# Reading a three-helix minibinder on an S1 motif domain, one substitution at a time

The target is an S1 motif domain-containing protein from Streptomyces, and the sequence used here may be only one domain of it. The binder is a 76-residue minibinder built from three helices. Nothing here has been measured: the structures are computed, and every statement about binding is an inference from computation.

Target sequence: MTFSDHQELDVTVVAVAPVGARVEVGGVAGFIDQVMHASWWDESVAPPRIGDEIHVVVLDADREPPRMSALQRDIEIAQRLRGTRSV

Starting design: SSEAWFNKNMKKLLSTVRELVKEYPSEESRKLLENIEKGYEEFRKAPSLEKKREILEKMKIELRKLFDILEKVIFQ

Folding the sequences together gives this model.
């Protein structure tokens, strides 16, 4: 399974560290930097925990593992870019 | 406040990444950490929100690179 930049996914958190979270979907790994999750920016948002399901967008599919973002702003930007590409 | 919360999390992050760079040393990660620490000192001393924002944007670039290195060694 391969991902594309700007693709949206639902992923599961499988590991957490100070620098971010490793996630998986369909046997494919991803990484969310700590600053790519709302909890870094908003104290009312809980940090990711193992087992959490998170909606994300692929930022860099060519990275190993792919870099992803759980930030709503990044998701909205990707939606616009996919719409522009389709037109 | 949002700035107070940001400073608390940044200090905690820097303390943690210092230990990780010490545990998993490389020339690139040491240099990135050095630049990030200098950037944070400049951020704290900056006289305006515009200057603070500018410094933070530069720091984000280097933090992303450092996180890439550390993620690979921690989760390998």
């Amino acid at each position: 399974m391969t991902f594309s930049d700007h693709q949206e996914l639902d992923v599961t958190v499988v590991a957490v560290a100070p620098v971010g979270a490793r996630v998986e979907v369909g046997g494919v790994a991803g990484f969310i930097d700590q600053v790519m999750h709302a909890s870094w920016w908003d104290e009312s948002v809980a940090p990711p925990r193992i087992g959490d399901e998170i909606h994300v967008v692929v930022l860099d599919a060519d990275r190993e593992p792919p870099r992803m973002s759980a930030l709503q702003r990044d998701i909205e930007i990707a939606q616009r870019l996919r719409g522009t590409r389709s037109v | 406040s949002s700035e107070a919360w940001f400073n608390k999390n940044m200090k905690k992050l820097l303390s943690t990444v210092r230990e990780l760079v010490k545990e998993y040393p490389s020339e690139e990660s040491r240099k990135l950490l050095e630049n990030i620490e200098k950037g944070y000192e400049e951020f704290r001393k900056a006289p305006s929100l515009e200057k603070k924002r500018e410094i933070l944007e530069k720091m984000k670039i280097e933090l992303r690179k450092l996180f890439d290195i550390l993620e690979k060694v921690i989760f390998q």

## How the starting design sits

Helices 1 and 3 of the binder make the contacts, while helix 2 makes none that are steady. On helix 1, Trp5 rests against the target's Trp41 and Glu43. Phe6, Asn9, Met10 and Leu13 all lie against the target's Trp40, and Thr16 meets its Pro18.

Helix 3 covers a more mixed surface. Phe67, Leu70 and Ile74 share the target's Val19, and Phe75 sits among its Ala15, Ala17, Arg22 and Phe31. Charged binder residues are threaded between these: Asp68 forms salt bridges with the target's Arg63 and Arg67, and Glu71 does so with Arg22 and Arg63. Binder Lys60 lies against Trp41, and binder Arg64 lies close to Arg67, a like charge.

Each variant below is built on the current lead, meaning the best design so far.

## The far end of helix 3: acid, arginines and a greasy pocket

The first variant puts aspartate in place of Glu71, the residue that bridges the target's Arg22 and Arg63 and also touches Phe31 and Pro65. The change is thought to leave the binder less able to bind the target, so the starting design remains the current lead. The model no longer settles on a trustworthy pose, so there are no new contacts to read. Aspartate keeps the charge but is one carbon shorter, which probably makes both arginines harder to reach.

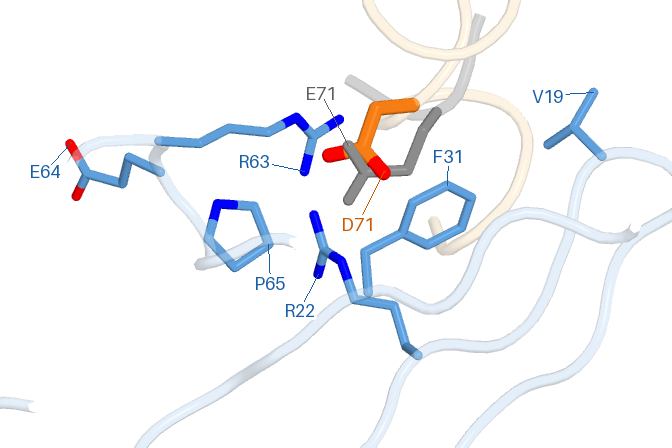
Aspartate in place of Glu71, laid onto the earlier design's pose, with the old side chain gray, the new one orange and the target's Val19, Arg22, Phe31, Arg63, Glu64 and Pro65 blue. These views use one predicted model apiece and draw its polar contacts as dashes; the text counts only contacts that most of the models share.

The next variant combines three substitutions: isoleucine in place of Leu20, which only grazes the target's Val19; tyrosine in place of Phe67, which touches Val19, Asp33 and Val35; and histidine in place of Lys72, which has no steady contact. This is a weaker predicted hit than the current lead, which stays. The placement on the target becomes uncertain. Tyrosine brings a polar hydroxyl to a partly greasy spot, a possible cause, but the three changes can't be separated.

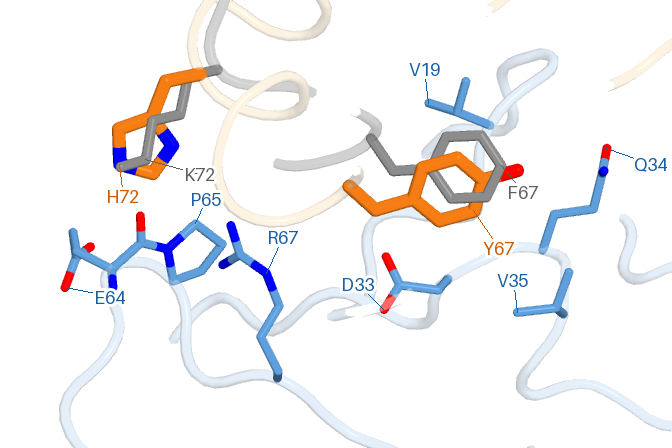
Tyrosine in place of Phe67 and histidine in place of Lys72, near the target's Val19, Asp33, Gln34, Val35, Glu64, Pro65 and Arg67.

Another triple follows: valine in place of Trp5, which lies on the target's Trp41 and Glu43; phenylalanine in place of Ile74, which touches Val19; and leucine in place of Phe75, which fills the patch of Ala15, Ala17, Arg22 and Phe31. Together they weaken the computed affinity for the target, and the lead is unchanged. No dependable interface is left to inspect. Two of the three swaps remove an aromatic ring from a contact site, which may be part of the problem.

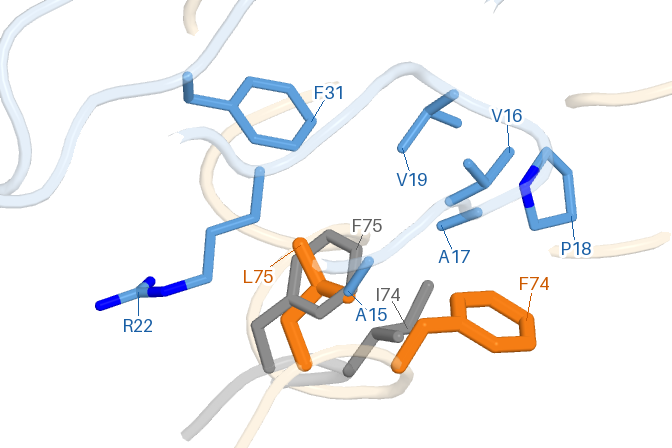
Leucine in place of Phe75 and phenylalanine in place of Ile74, near the target's Ala15, Val16, Ala17, Pro18, Val19, Arg22 and Phe31.

Now isoleucine goes in place of Leu13, which sits against the target's Trp40, along with glycine in place of Phe67 and histidine in place of Phe75, whose contacts are as described above. This variant loses affinity by prediction, and the lead holds. Again the model can't place the binder with confidence. Glycine has no side chain to offer Val19, Asp33 or Val35, so lost contact there is a reasonable suspicion, though not an isolated one.

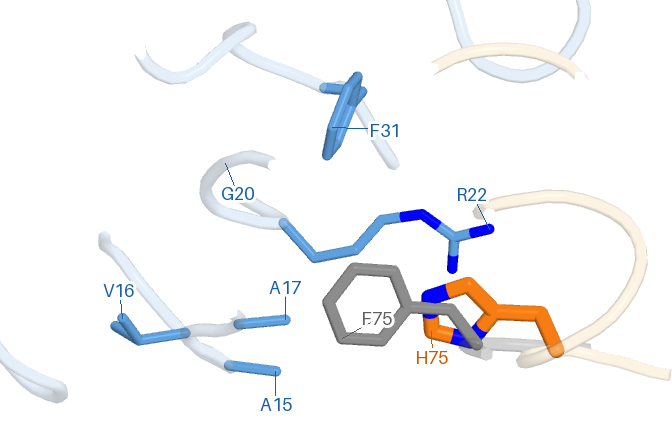
Histidine in place of Phe75, laid onto the earlier design's pose, near the target's Ala15, Val16, Ala17, Gly20, Arg22 and Phe31.

A single substitution comes next, on helix 1: isoleucine in place of Asn9, which lies against the target's Trp40. All told, the variant is expected to bind the target more weakly, and the lead stays put. The modelled pose is too uncertain to show what replaces the old contact. Isoleucine is greasy and can't hydrogen bond through its side chain as asparagine can, so this spot may need a polar group.

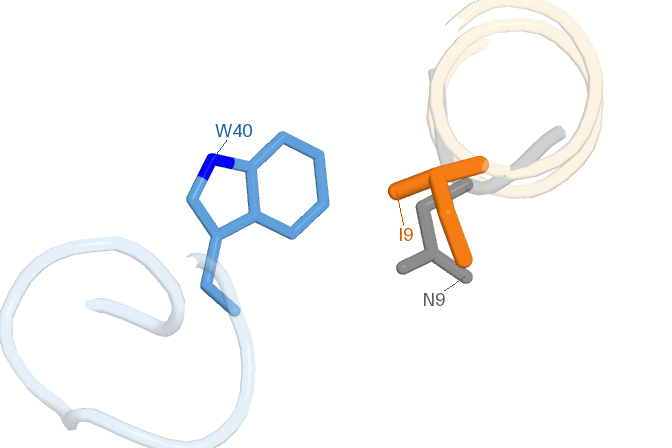
Isoleucine in place of Asn9, laid onto the earlier design's pose, near the target's Trp40.

Back on helix 3, tyrosine in place of Phe75 is tried alone, against the same patch of Ala15, Ala17, Arg22 and Phe31. The binder is predicted to be less able to bind its target, so the lead does not change. The pose is lost here too. Since tyrosine is essentially phenylalanine plus a hydroxyl, the likely trouble is that added polar group in a mostly greasy pocket.

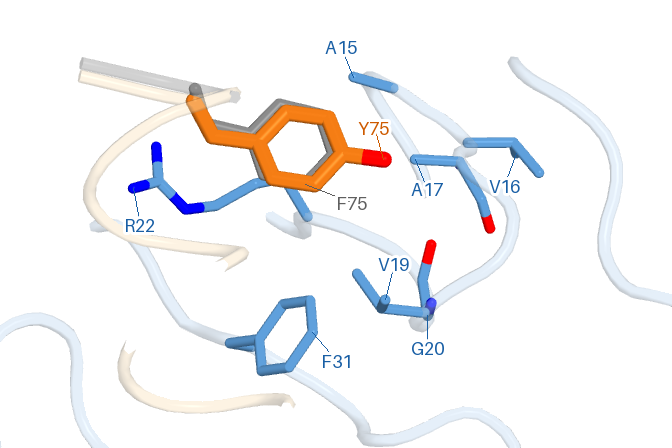
Tyrosine in place of Phe75, laid onto the earlier design's pose, near the target's Ala15, Val16, Ala17, Val19, Gly20, Arg22 and Phe31.

## The start of helix 3, facing the two tryptophans

The next variant has phenylalanine in place of Leu56, near the start of helix 3, where leucine has no steady contact with the target. It is a stronger predicted hit than the starting design and becomes the current lead. Phe56 now lies against the target's Val35, Trp40 and Trp41. Phe75 also picks up Val16, while Lys60 lets go of Trp41 and Phe67 of Val35. A larger aromatic side chain probably reaches the tryptophans where leucine could not.

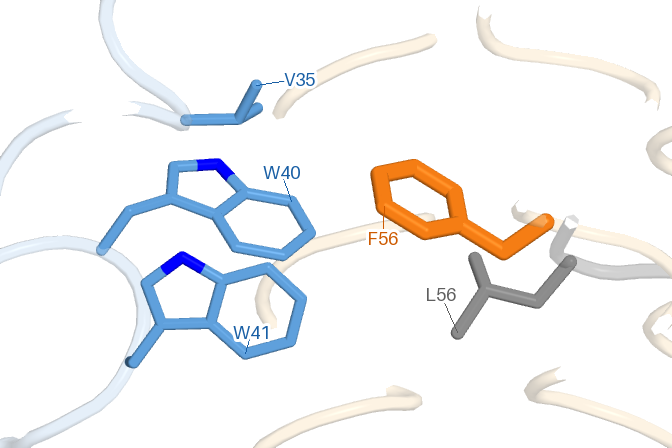
Phenylalanine in place of Leu56, near the target's Val35, Trp40 and Trp41.

On this new lead, leucine in place of Phe75 is tested by itself. Phe75 now touches the target's Ala15, Val16, Ala17, Arg22 and Phe31. The swap weakens affinity for the target, according to the model, and Phe75 is kept. This time the pose is readable: Leu75 holds only Ala17 and Arg22, and Ile74 loses Val19, although Glu57 gains a salt bridge with the target's Arg73. The smaller, non-aromatic side chain seems to fill the patch less completely.

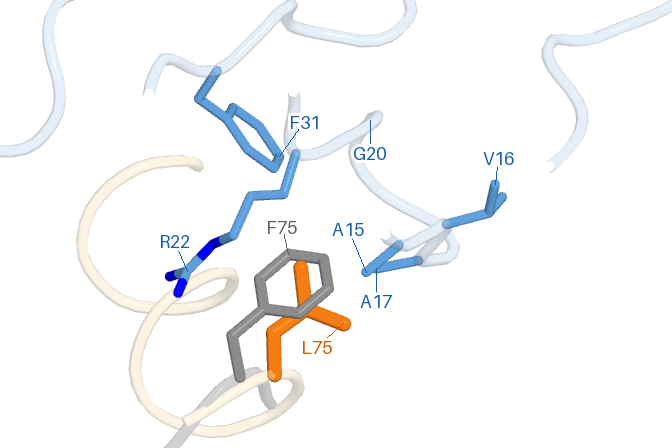
Leucine in place of Phe75, near the target's Ala15, Val16, Ala17, Gly20, Arg22 and Phe31.

A triple spans both helices: asparagine in place of Trp5, tyrosine in place of Met10, and glutamate in place of Arg64. In the lead, the Trp5 side chain hydrogen-bonds to the backbone of the target's Trp40 and Trp41 and lies on Trp41, Asp42 and Glu43. Met10 touches Trp40, and Arg64 sits against Arg67. The variant loses affinity in the prediction, and the lead stays. Asn5 and Tyr10 have no steady contact, while Glu64 still touches Arg67. Lys12 gains a side-chain hydrogen bond to the backbone of Trp40, but Phe6 loses its contact with that residue and Asn9 its hydrogen bond there. Small, polar asparagine is a poor stand-in for a large aromatic, which may explain some of the loss.

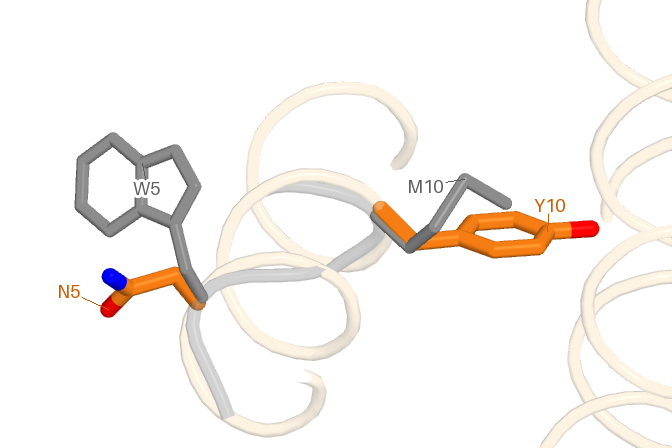
Asparagine in place of Trp5 and tyrosine in place of Met10, with the old binder laid onto the new pose and no target residue close enough to be drawn.

Proline then goes in place of Leu70, which sits mid-helix against the target's Val19. All told, this variant is predicted to bind the target far more weakly, and the lead is unchanged. No reliable pose survives. Proline disrupts helices, and helix 3 carries much of the interface, so the damage probably extends well beyond one contact.

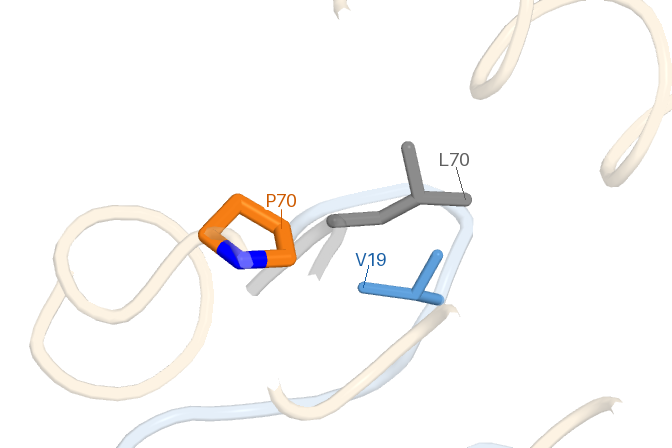
Proline in place of Leu70, laid onto the earlier design's pose, near the target's Val19.

## The tryptophan edge and the valine–aspartate spot

Three substitutions arrive together: phenylalanine in place of Trp5, whose contacts are given above; alanine in place of Glu50, which has no steady contact; and leucine in place of Phe67, which touches the target's Val19 and Asp33. The result is thought to be a binder far better able to bind the target, and it becomes the current lead.

Phe5 keeps Trp41, Asp42 and Glu43 but gives up the hydrogen bonds, and Leu67 keeps Val19 and Asp33. The backbones of Arg64 and Asp68 now hydrogen-bond to the target's Arg67 and Arg63. Some packing goes: Phe56 from Val35, Glu71 from Arg22 and Phe75 from Val16. The contacts don't show which substitution matters most, so the gain belongs to the set.

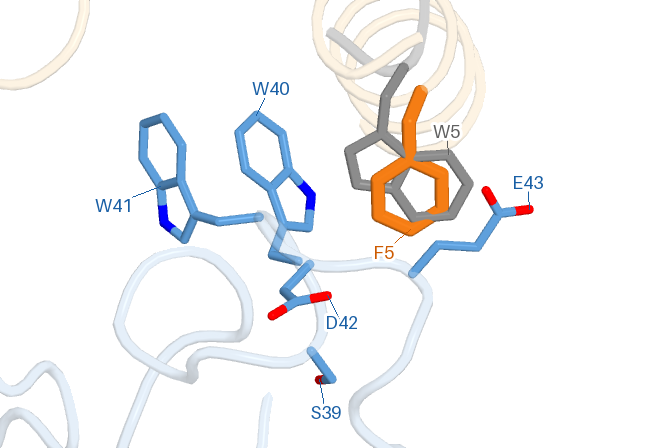
Phenylalanine in place of Trp5, near the target's Ser39, Trp40, Trp41, Asp42 and Glu43.

## The middle of helix 3, beside the target's arginines

The next triple is alanine in place of Arg53, leucine in place of Lys60, and arginine in place of Ile69. Only Lys60 is near the target, close to the like charge of Arg73. This is a weaker predicted hit than the current lead, which stays. Leu60 does gain contact with Val35, and Arg64 gains Met36, while positions 53 and 69 still touch nothing steadily. The contacts don't explain the loss.

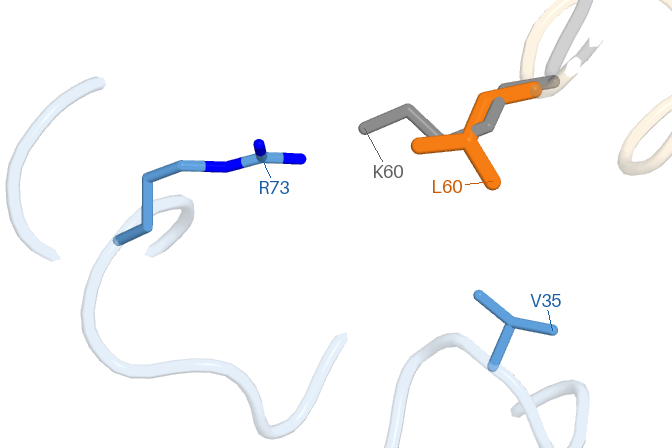
Leucine in place of Lys60, near the target's Val35 and Arg73.

Histidine in place of Arg64 is then tried alone. Arg64 lies against the target's Arg67, a like charge, and its backbone hydrogen-bonds to that residue. The substitution leaves predicted affinity about where it was, and the lead keeps its arginine. His64 hydrogen-bonds to Asp33 and touches Val35 and Met36, while Leu13 loses Gln34. New contacts and lost ones may roughly cancel.

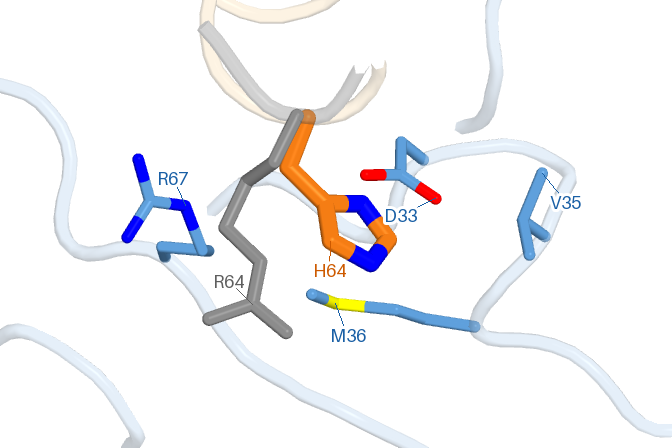
Histidine in place of Arg64, near the target's Asp33, Val35, Met36 and Arg67.

Another triple puts asparagine in place of Arg64, arginine in place of Glu71, and tyrosine in place of Phe75. Glu71 still bridges Arg22 and Arg63, and Phe75 still touches Ala15, Ala17 and Arg22. The variant loses a great deal of affinity by prediction, and the lead stands. The pose can't be trusted. Arg71 would replace an attraction to two target arginines with repulsion, a likely contributor.

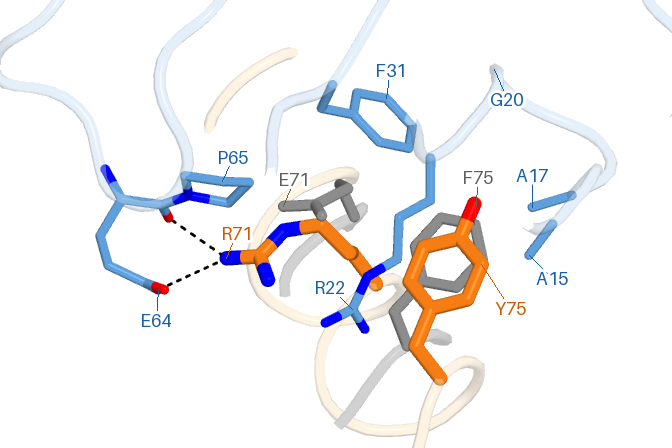
Arginine in place of Glu71 and tyrosine in place of Phe75, near the target's Ala15, Ala17, Gly20, Arg22, Phe31, Glu64 and Pro65.

## Helix 1 again, and the outer positions

Tryptophan now goes in place of Phe5, with alanine in place of Leu13, which touches the target's Gln34, and glycine in place of Ser29 on helix 2, which touches nothing steadily. All told, the variant is expected to bind the target much more weakly, and the lead is kept. Trp5 makes only slight contact with Trp41, and Ala13 only brushes Trp40. The backbone hydrogen bonds from Arg64 and Asp68 vanish, as does Glu71's contact with Pro65. Alanine's small side chain may cost some grip, but the three effects remain tangled.

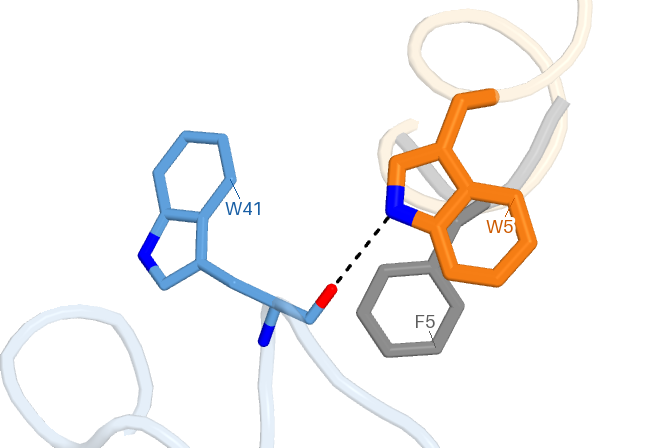
Tryptophan in place of Phe5, with the old binder laid onto the new pose, near the target's Trp41.

Leucine in place of Arg44 changes a helix 2 residue with no steady target contact. The binder is thought to be about as able to bind the target as before, and the lead is retained. Leu44 makes no steady contact either, which fits a position outside the interface.

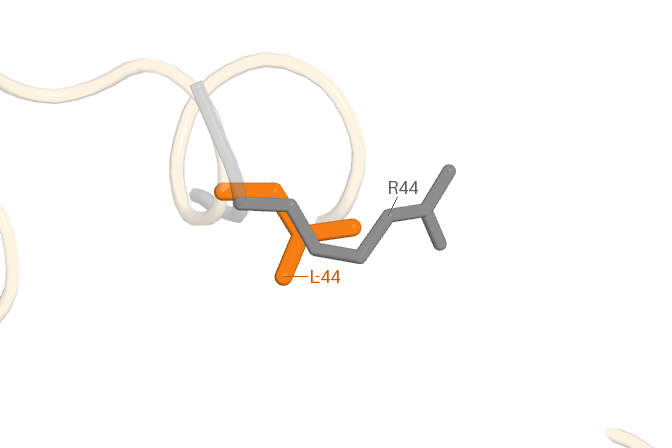
Leucine in place of Arg44, with no target residue close enough to be drawn.

Glutamine in place of Glu57 removes the negative charge that forms a salt bridge with the target's Arg73. It is a comparable predicted hit to the current lead, which does not change. Gln57 has no steady contact, so that salt bridge seems to add little here.

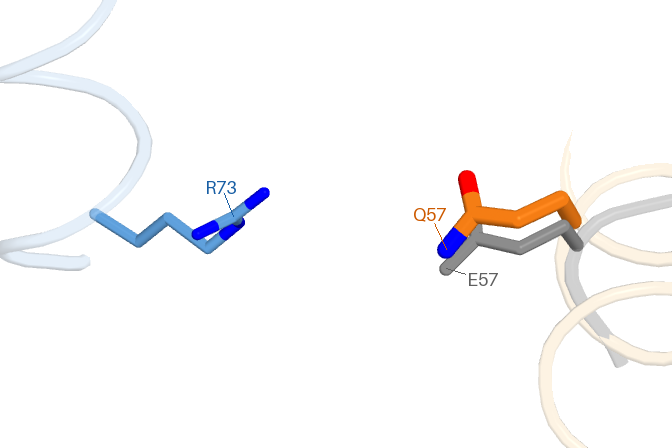
Glutamine in place of Glu57, near the target's Arg73.

One more triple has valine in place of Phe5, arginine in place of Phe6, which lies on the target's Trp40 and Trp41, and arginine in place of Glu57. Together they greatly weaken the modelled affinity for the target, and the lead survives. The binding pose is no longer clear. Two aromatic rings are gone from the tryptophan edge, a plausible reason, though no single change is isolated.

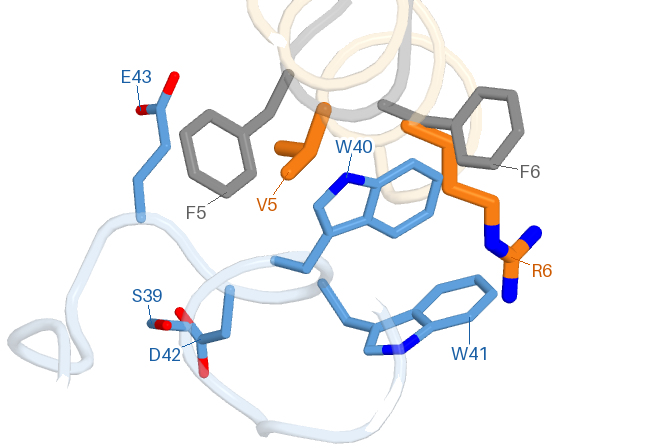
Valine in place of Phe5 and arginine in place of Phe6, near the target's Ser39, Trp40, Trp41, Asp42 and Glu43.

## The best design, and what this target wants

The overall best is the lead carrying Phe5, Ala50, Phe56 and Leu67, predicted to bind far more strongly than the starting design.

Final design: SSEAFFNKNMKKLLSTVRELVKEYPSEESRKLLENIEKGYEEFRKAPSLAKKREIFEKMKIELRKLLDILEKVIFQ

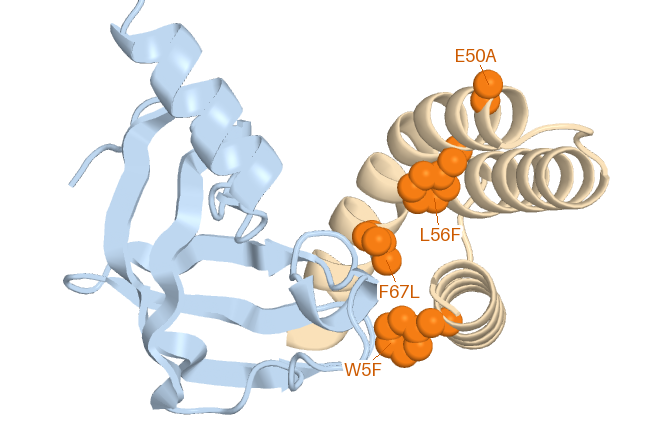
The whole final complex, with the target pale blue, the binder pale orange and the side chains that differ from the start shown as orange spheres.

The predictions favor aromatic side chains against the target's Trp40 and Trp41. Phenylalanine at position 56 has the clearest support, since it was tested alone. Phenylalanine at 5 belongs to the best design, but every test at that position came with other changes, as did the one at Phe6. Asn9 looks worth keeping: isoleucine alone was unfavorable, and in the final model the asparagine side chain hydrogen-bonds to the backbone of Trp40.

At the other end, position 75 favors phenylalanine. Leucine and tyrosine each did worse alone, which suggests a need for a ring without an added polar group. Position 71 favors glutamate, with both the negative charge and the length to meet Arg22 and Arg63; aspartate alone was worse, and arginine was part of a much worse set. Between them, Leu70 should not become proline, and leucine suits position 67 in the best design, though its own share of the gain is unknown.

Some positions look forgiving. Histidine at 64, glutamine at 57 and leucine at 44 each changed little alone. Leucine at 60 remains unresolved, because its contact with Val35 came within a losing set. The broader caution is that a new contact, or a lost salt bridge, does not by itself predict how a variant will fare.